Client: The target is a DUF2750 domain-containing protein from Acinetobacter: MLILGKLKNNHTFWNVDYMEVTLDQVRSVFEDVRQNRMTREEASVWAFSVISASDNDSLTLIPNEKKDKVWKGIEFLGGIDLIGIPDGYLFNEEDIIIAMTELI

The starting binder is a nanobody: EVQLVESGGGLVQPGGSLTLSCAASGFTGRLVVMAWYRQAPGKKRELVAGVLQNARTKYMDSVKGRFTISRDNAKNSVYLQMNSLRAEDTAVYYCAAYVRLSSGGVPNYWGQGTLVTVSS

This is the structural model for those sequences.
Amino acid sequence: MLILGKLKNNHTFWNVDYMEVTLDQVRSVFEDVRQNRMTREEASVWAFSVISASDNDSLTLIPNEKKDKVWKGIEFLGGIDLIGIPDGYLFNEEDIIIAMTELI
Amino acid sequence: EVQLVESGGGLVQPGGSLTLSCAASGFTGRLVVMAWYRQAPGKKRELVAGVLQNARTKYMDSVKGRFTISRDNAKNSVYLQMNSLRAEDTAVYYCAAYVRLSSGGVPNYWGQGTLVTVSS
Repeated sequence: MLILGKLKNNHTFWNVDYMEVTLDQVRSVFEDVRQNRMTREEASVWAFSVISASDNDSLTLIPNEKKDKVWKGIEFLGGIDLIGIPDGYLFNEEDIIIAMTELI
Repeated sequence: EVQLVESGGGLVQPGGSLTLSCAASGFTGRLVVMAWYRQAPGKKRELVAGVLQNARTKYMDSVKGRFTISRDNAKNSVYLQMNSLRAEDTAVYYCAAYVRLSSGGVPNYWGQGTLVTVSS
């Protein structure tokens, strides 16, 4: 069992990644998307990596008292690149701002 | 195999109501978003309403206040309550799901559609 969350598993020994995600990191990803420093697709890929860690019981959300906010942000980012016909994303820029407000 | 099955479409008079249902089966992962889209003849498919796992919702402006989306996570089902229906709501309505089936990807799934006709 890999019990040290600050060390990545040896991929030949055990294929489990321990991940810590902070509220500040989630806020940074939101801002990076808003500022075009990160694509929506890149943000979604990162969010699904966090979701995968959660599914494998290998995720810690920091700080614990705000873990629900952290998780809500991750869920939104997982769907941020969804297409909402006719030629745009499901969530527009206003939706992103509203989601950031809820993370405060 | 993931399947989405819509039901509840039909013919209704303006001002009437319908409830659409969509059930997902064959799912072995986590649904991130479930949504209803619609496509009227000669138009592009458009989002009507979407709901996240945590019940956050989104509606297109023209249906706000008239339509309500809800989901039952235990049944992997989503519902669309449509009230005060108008002729412009006439369309084929599609259920859609964005799912996580395993590490490494989220395929998009669509139902076959259910026709809603609002006759004026």

Where do they meet?

Consultant: The target offers helical residues, including F48, E75, F76 and D95, and loop residues, including D81, L82, I85, L90 and F91. The nanobody meets them with its three CDR loops and part of its framework. Numbering is sequential along each chain and follows no antibody scheme. All structures and binding outcomes here are computed, not measured.

Client: Call the best design at each point the parent sequence. What does the binder swap N108L do to binding?

Consultant: Greatly enhanced binding is predicted. In CDR3, N108 has no stable partner, whereas leucine just reaches target I85. Contact with target L90 also passes from binder K58 to Y98. A nonpolar side chain plausibly suits I85 better than an amide, though so light a touch hardly explains the size of the gain. N108L is carried forward.

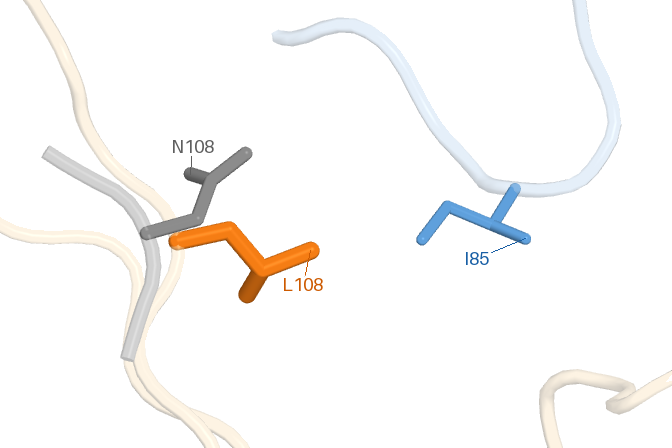
N108L beside target I85, with the old binder laid onto the new pose, the old side chain gray, the new one orange and the target blue. Dashes in these pictures mark polar contacts in a single prediction; the text follows the consensus of the predictions, so the two can differ.

Client: Might the A55V variant bind more poorly?

Consultant: No, it is predicted to bind better. Alanine at this CDR2 position makes no lasting contact, while valine rests against target K72, E75, F76 and L103. Nearby, binder L52 gains target G79, and binder Q53 meets target E75 and hydrogen-bonds to its backbone. The branched side chain probably fills space that alanine leaves empty. A55V joins the parent sequence.

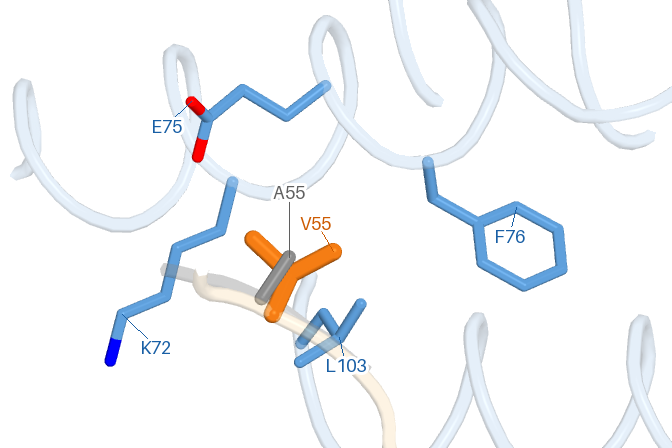
A55V with target K72, E75, F76 and L103.

Client: How would P107D change the interaction?

Consultant: It is expected to strengthen it. Neither residue at this CDR3 position holds a target contact, so the effect looks indirect. Binder Y37 and R100 gain hydrogen bonds to the backbone of target I85 and G78, respectively, and binder R56 reaches target F91, although binder Q53 loses its hydrogen bond. Removing a rigid proline may let the loop settle differently. The parent sequence now carries N108L/A55V/P107D.

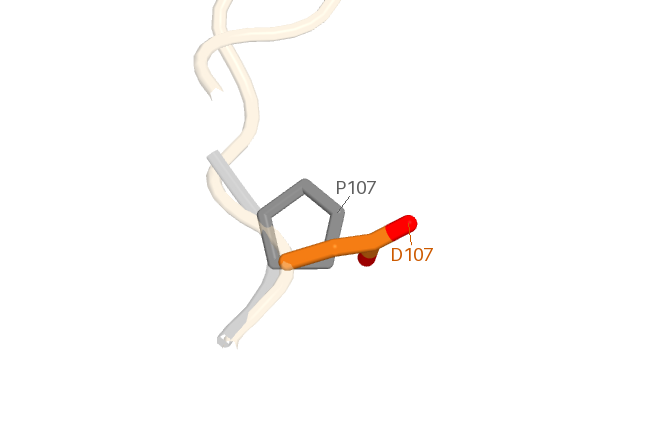
P107D, with no target residue close enough to be drawn.

Client: We are deciding which designs to keep. Should Q53S bind worse than the parent sequence?

Consultant: No, the prediction is about the same. In CDR2, Q53 lies against target E75. The shorter serine only grazes it, and binder R56 loses target F91. Glutamine's extra reach apparently matters little, and the parent sequence stays.

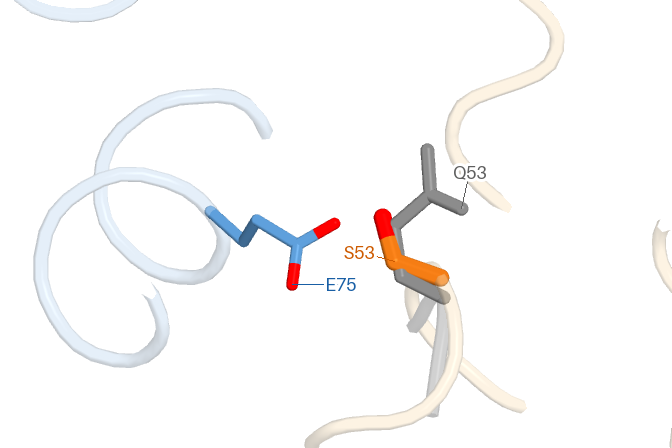
Q53S with target E75.

Client: Summarise the binding consequence of V33L/Q53N.

Consultant: Essentially unaltered binding is predicted. In CDR1, leucine covers the same target residues as valine: L82, L90 and F91. Binder N53 stays against target E75 and adds a hydrogen bond to its backbone. Binder V32 gains target L82, while binder Y37 loses its bond to target I85. Both swaps preserve side-chain character, which may be why the pair is tolerated. Neither is kept.

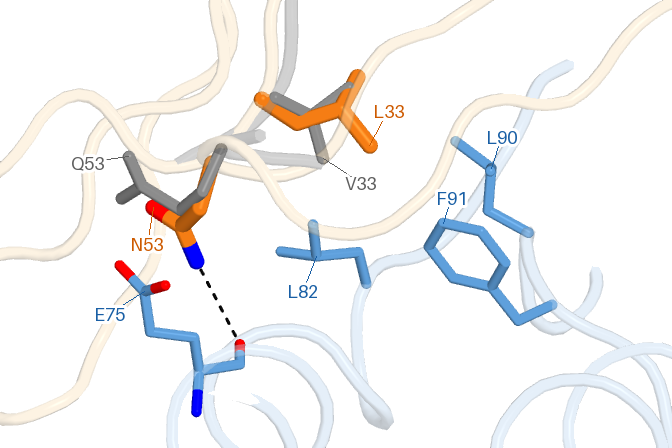
V33L/Q53N with target E75, L82, L90 and F91.

Client: Might L52Y be expected to bind more poorly?

Consultant: Yes, much poorer binding is expected. In CDR2, L52 nestles against target F76, G79 and F91. Tyrosine keeps these and adds hydrogen bonds to the backbone of target E75 and G79. However, binder V33 loses target F91, binder V55 loses target F76, and binder Y37 loses its hydrogen bond. The ring may crowd its neighbours out of position, so extra contacts at one residue need not improve the whole interface.

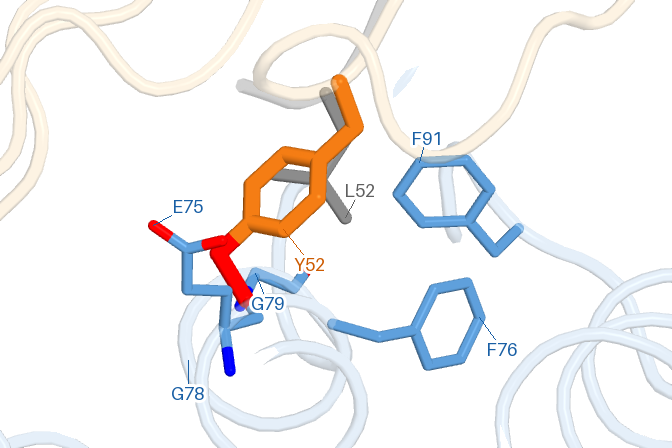
L52Y with target E75, F76, G78, G79 and F91.

Client: How would L52S change the interaction?

Consultant: It would weaken it sharply, according to the prediction. Serine holds none of leucine's contacts with target F76, G79 and F91, and binder R56 also parts from F91. A small polar side chain probably leaves this hydrophobic patch uncovered.

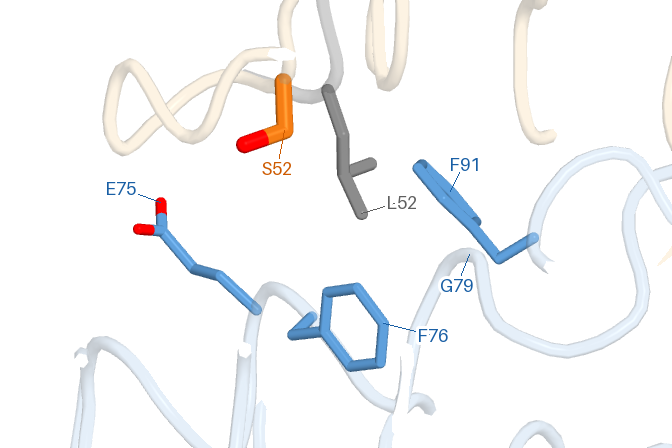
L52S with target E75, F76, G79 and F91.

Client: Should the L52F/V106L variant bind worse than the parent sequence?

Consultant: Yes, it is predicted to be far worse. Binder F52 touches target E75 and F76 but gives up G79 and F91, and binder V33, Y37 and V55 suffer the same losses as with tyrosine. In CDR3, position 106 meets target L82 with either side chain. The single swaps at 52 make a poorly fitting ring the likelier cause, but this pair cannot clear V106L.

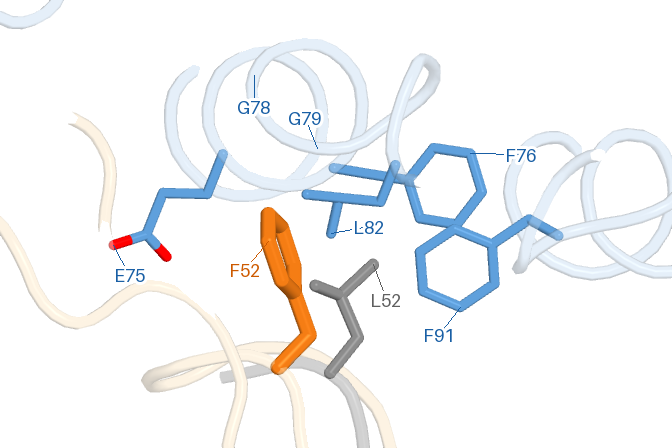
L52F with target E75, F76, G78, G79, L82 and F91.

Client: What is the binding consequence of R100L?

Consultant: Greatly reduced binding is predicted. In CDR3, R100 does three jobs on the target: it leans on F48, hydrogen-bonds to the G78 backbone and forms a salt bridge with D81. Leucine manages only the first. Binder V33 and R56 also lose target F91, and binder V55 loses target F76. Hydrophobic contact alone seems a poor substitute for arginine's charged tip.

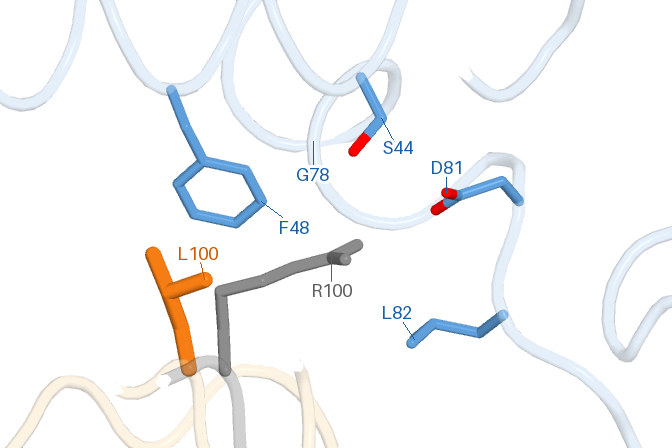
R100L with target S44, F48, G78, D81 and L82.

Client: Might R100S bind more poorly?

Consultant: Yes, far poorer binding is expected. Serine still touches target F48, but the links to G78 and D81 disappear, and binder V33 and R56 lose target F91. Binder V32 gains target F48 and binder Q53 bonds to the target E75 backbone, without making up the difference. Serine is polar, but presumably lacks the necessary reach and charge.

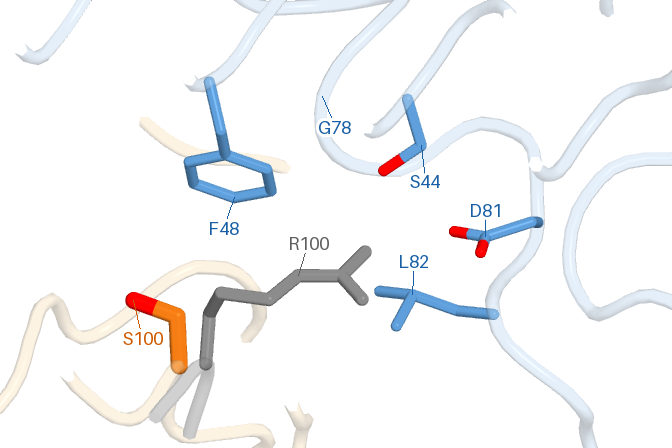
R100S with target S44, F48, G78, D81 and L82.

Client: How would Q53H/R100S change the interaction?

Consultant: It is predicted to weaken it. Histidine lies against target E75 as glutamine does, while binder S100 again keeps only target F48. Binder V33, L52 and V55 lose target F91, G79 and F76, respectively. The drop is milder than with R100S alone, so histidine may offset some of it, but the contacts do not show how.

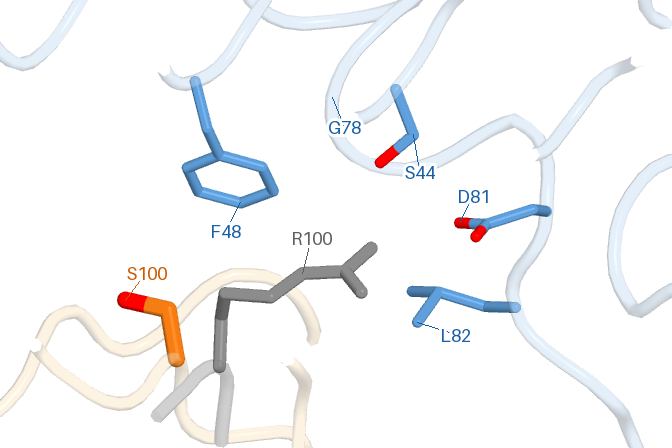
The R100S swap of Q53H/R100S, with target S44, F48, G78, D81 and L82.

Client: For our shortlist, should R100A bind worse than the parent sequence?

Consultant: Yes, far worse in the prediction. Alanine retains target F48 but cannot replace arginine's bonds to G78 and D81. Binder Q53 gains a hydrogen bond, Y37 loses one, and V55 and R56 lose some packing. Every replacement at binder position 100 keeps target F48 and still falls short, which points to the polar interactions as arginine's key contribution.

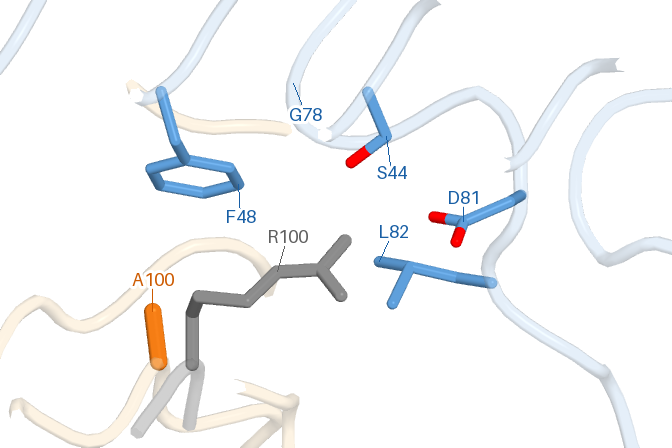
R100A with target S44, F48, G78, D81 and L82.

Client: Summarise what K58R/Y98A does to binding.

Consultant: Greatly reduced binding is predicted. In the parent sequence, K58 in CDR2 forms a salt bridge with target D95, lies against F91 and hydrogen-bonds to the L90 backbone. Y98 in CDR3 covers target L82 and L90 and bonds to the I83 backbone. The variant cannot be placed reliably on the target, so its contacts are unknown. Losing the tyrosine ring could be costly, but neither swap can be singled out.

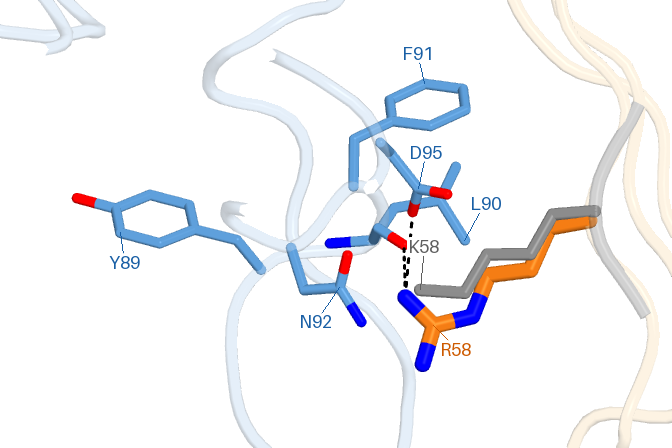
K58R with target Y89, L90, F91, N92 and D95.

Client: Might the K58Y variant bind more poorly?

Consultant: Yes, much poorer binding is expected. Tyrosine only brushes target D95, with no salt bridge, no bond to L90 and no contact with F91. Binder Y37 loses its hydrogen bond to target I85, and binder L108 slips off that residue too. A flexible, positive side chain appears to suit this acidic spot better than a neutral ring.

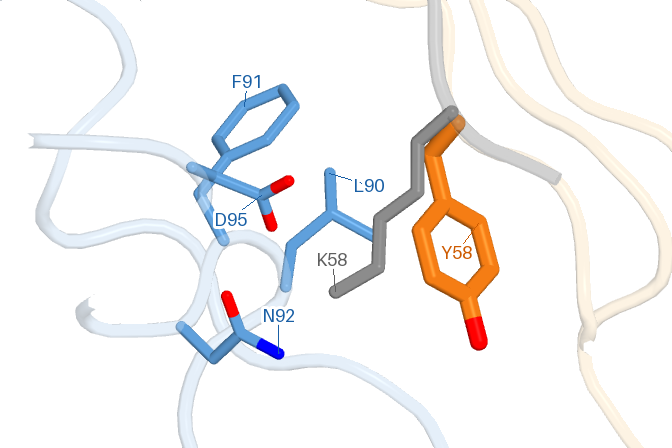
K58Y with target L90, F91, N92 and D95.

Client: How would L108F change the interaction?

Consultant: It is expected to weaken it. Phenylalanine sits against target I85 as leucine does, but binder V33 loses target F91 and binder V55 loses target L103. The larger ring gains no new partner and may shift how the nanobody sits.

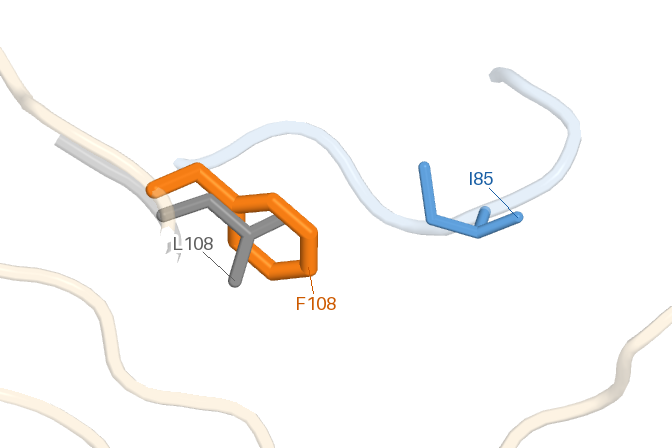
L108F with target I85.

Client: Should we expect L108H to bind worse than the parent sequence?

Consultant: Yes, weaker binding is predicted. Histidine makes only glancing contact with target I85, and binder Y37 loses its bond to that residue's backbone. Leucine thus outdoes asparagine, phenylalanine and histidine here, suggesting that I85 prefers an aliphatic partner. The parent sequence remains N108L/A55V/P107D.

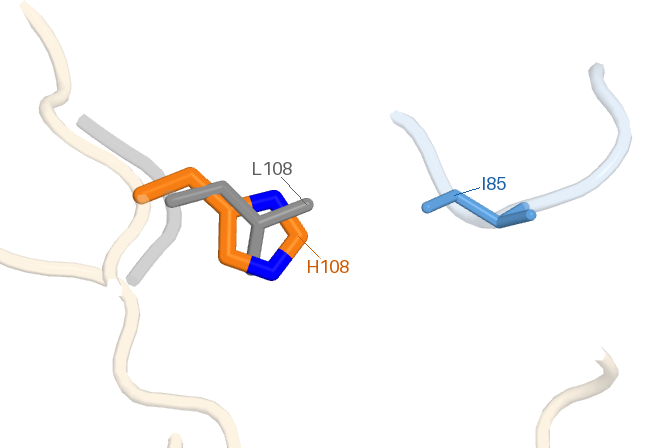
L108H with target I85.

Client: What is the binding consequence of N54D/R56F?

Consultant: Enhanced binding is predicted. In CDR2, R56 touches target F76, F91 and I98 and forms a salt bridge with E102. Phenylalanine gives up the bridge, keeps the other contacts and adds target D95 and A99. Binder N54 has no stable partner, and aspartate puts a negative charge near target E75, which is normally unfavorable. Binder L52 gains target E75, binder V55 loses target F76 and L103, and binder Y37 loses its hydrogen bond. The ring's fit on a largely hydrophobic surface may outweigh these costs, but no variant separates the two swaps. Both are kept.

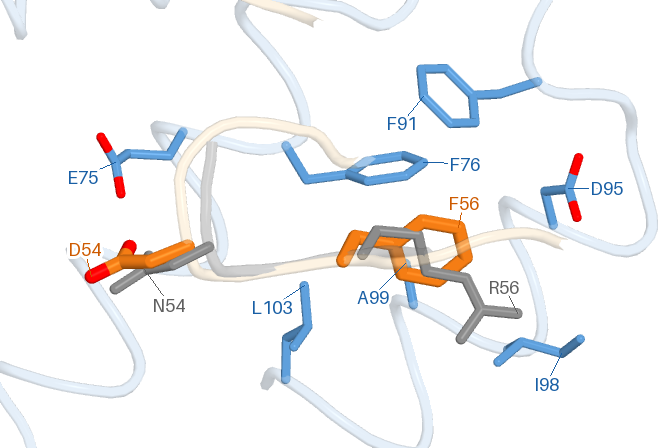
N54D/R56F with target E75, F76, F91, D95, I98, A99 and L103.

Client: Which design ranks best overall?

Consultant: The variant carrying N54D/A55V/R56F/P107D/N108L. It has a confidently modelled interface and is predicted to bind far better than the start. Its sequence is: EVQLVESGGGLVQPGGSLTLSCAASGFTGRLVVMAWYRQAPGKKRELVAGVLQDVFTKYMDSVKGRFTISRDNAKNSVYLQMNSLRAEDTAVYYCAAYVRLSSGGVDLYWGQGTLVTVSS

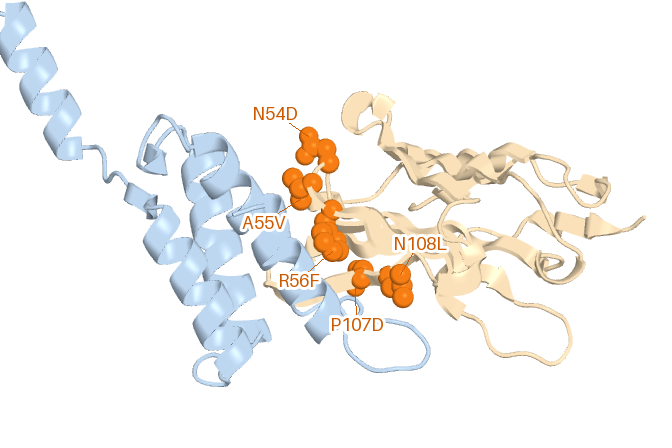
The whole final complex, with the target pale blue, the binder pale orange and the side chains that differ from the start as orange spheres.

Client: What does this target want from a binder?

Consultant: The predictions favor well-fitted hydrophobic contacts alongside two positive anchors. The anchors are binder R100, which engages target D81 and the G78 backbone, and binder K58, which engages target D95 and the L90 backbone. For packing, they favor leucine at 52 against target F76, G79 and F91, valine at 55 against target K72 and E75, and leucine at 108 against target I85. Binder V33 and Y98 cover target L82 and L90. Binder F56 is favored together with D54, and D107 seems to help indirectly.

Binder position 53 tolerates smaller polar residues. The predictions argue against serine or aromatic rings at 52, polar or aromatic side chains at 108, and neutral replacements for either anchor.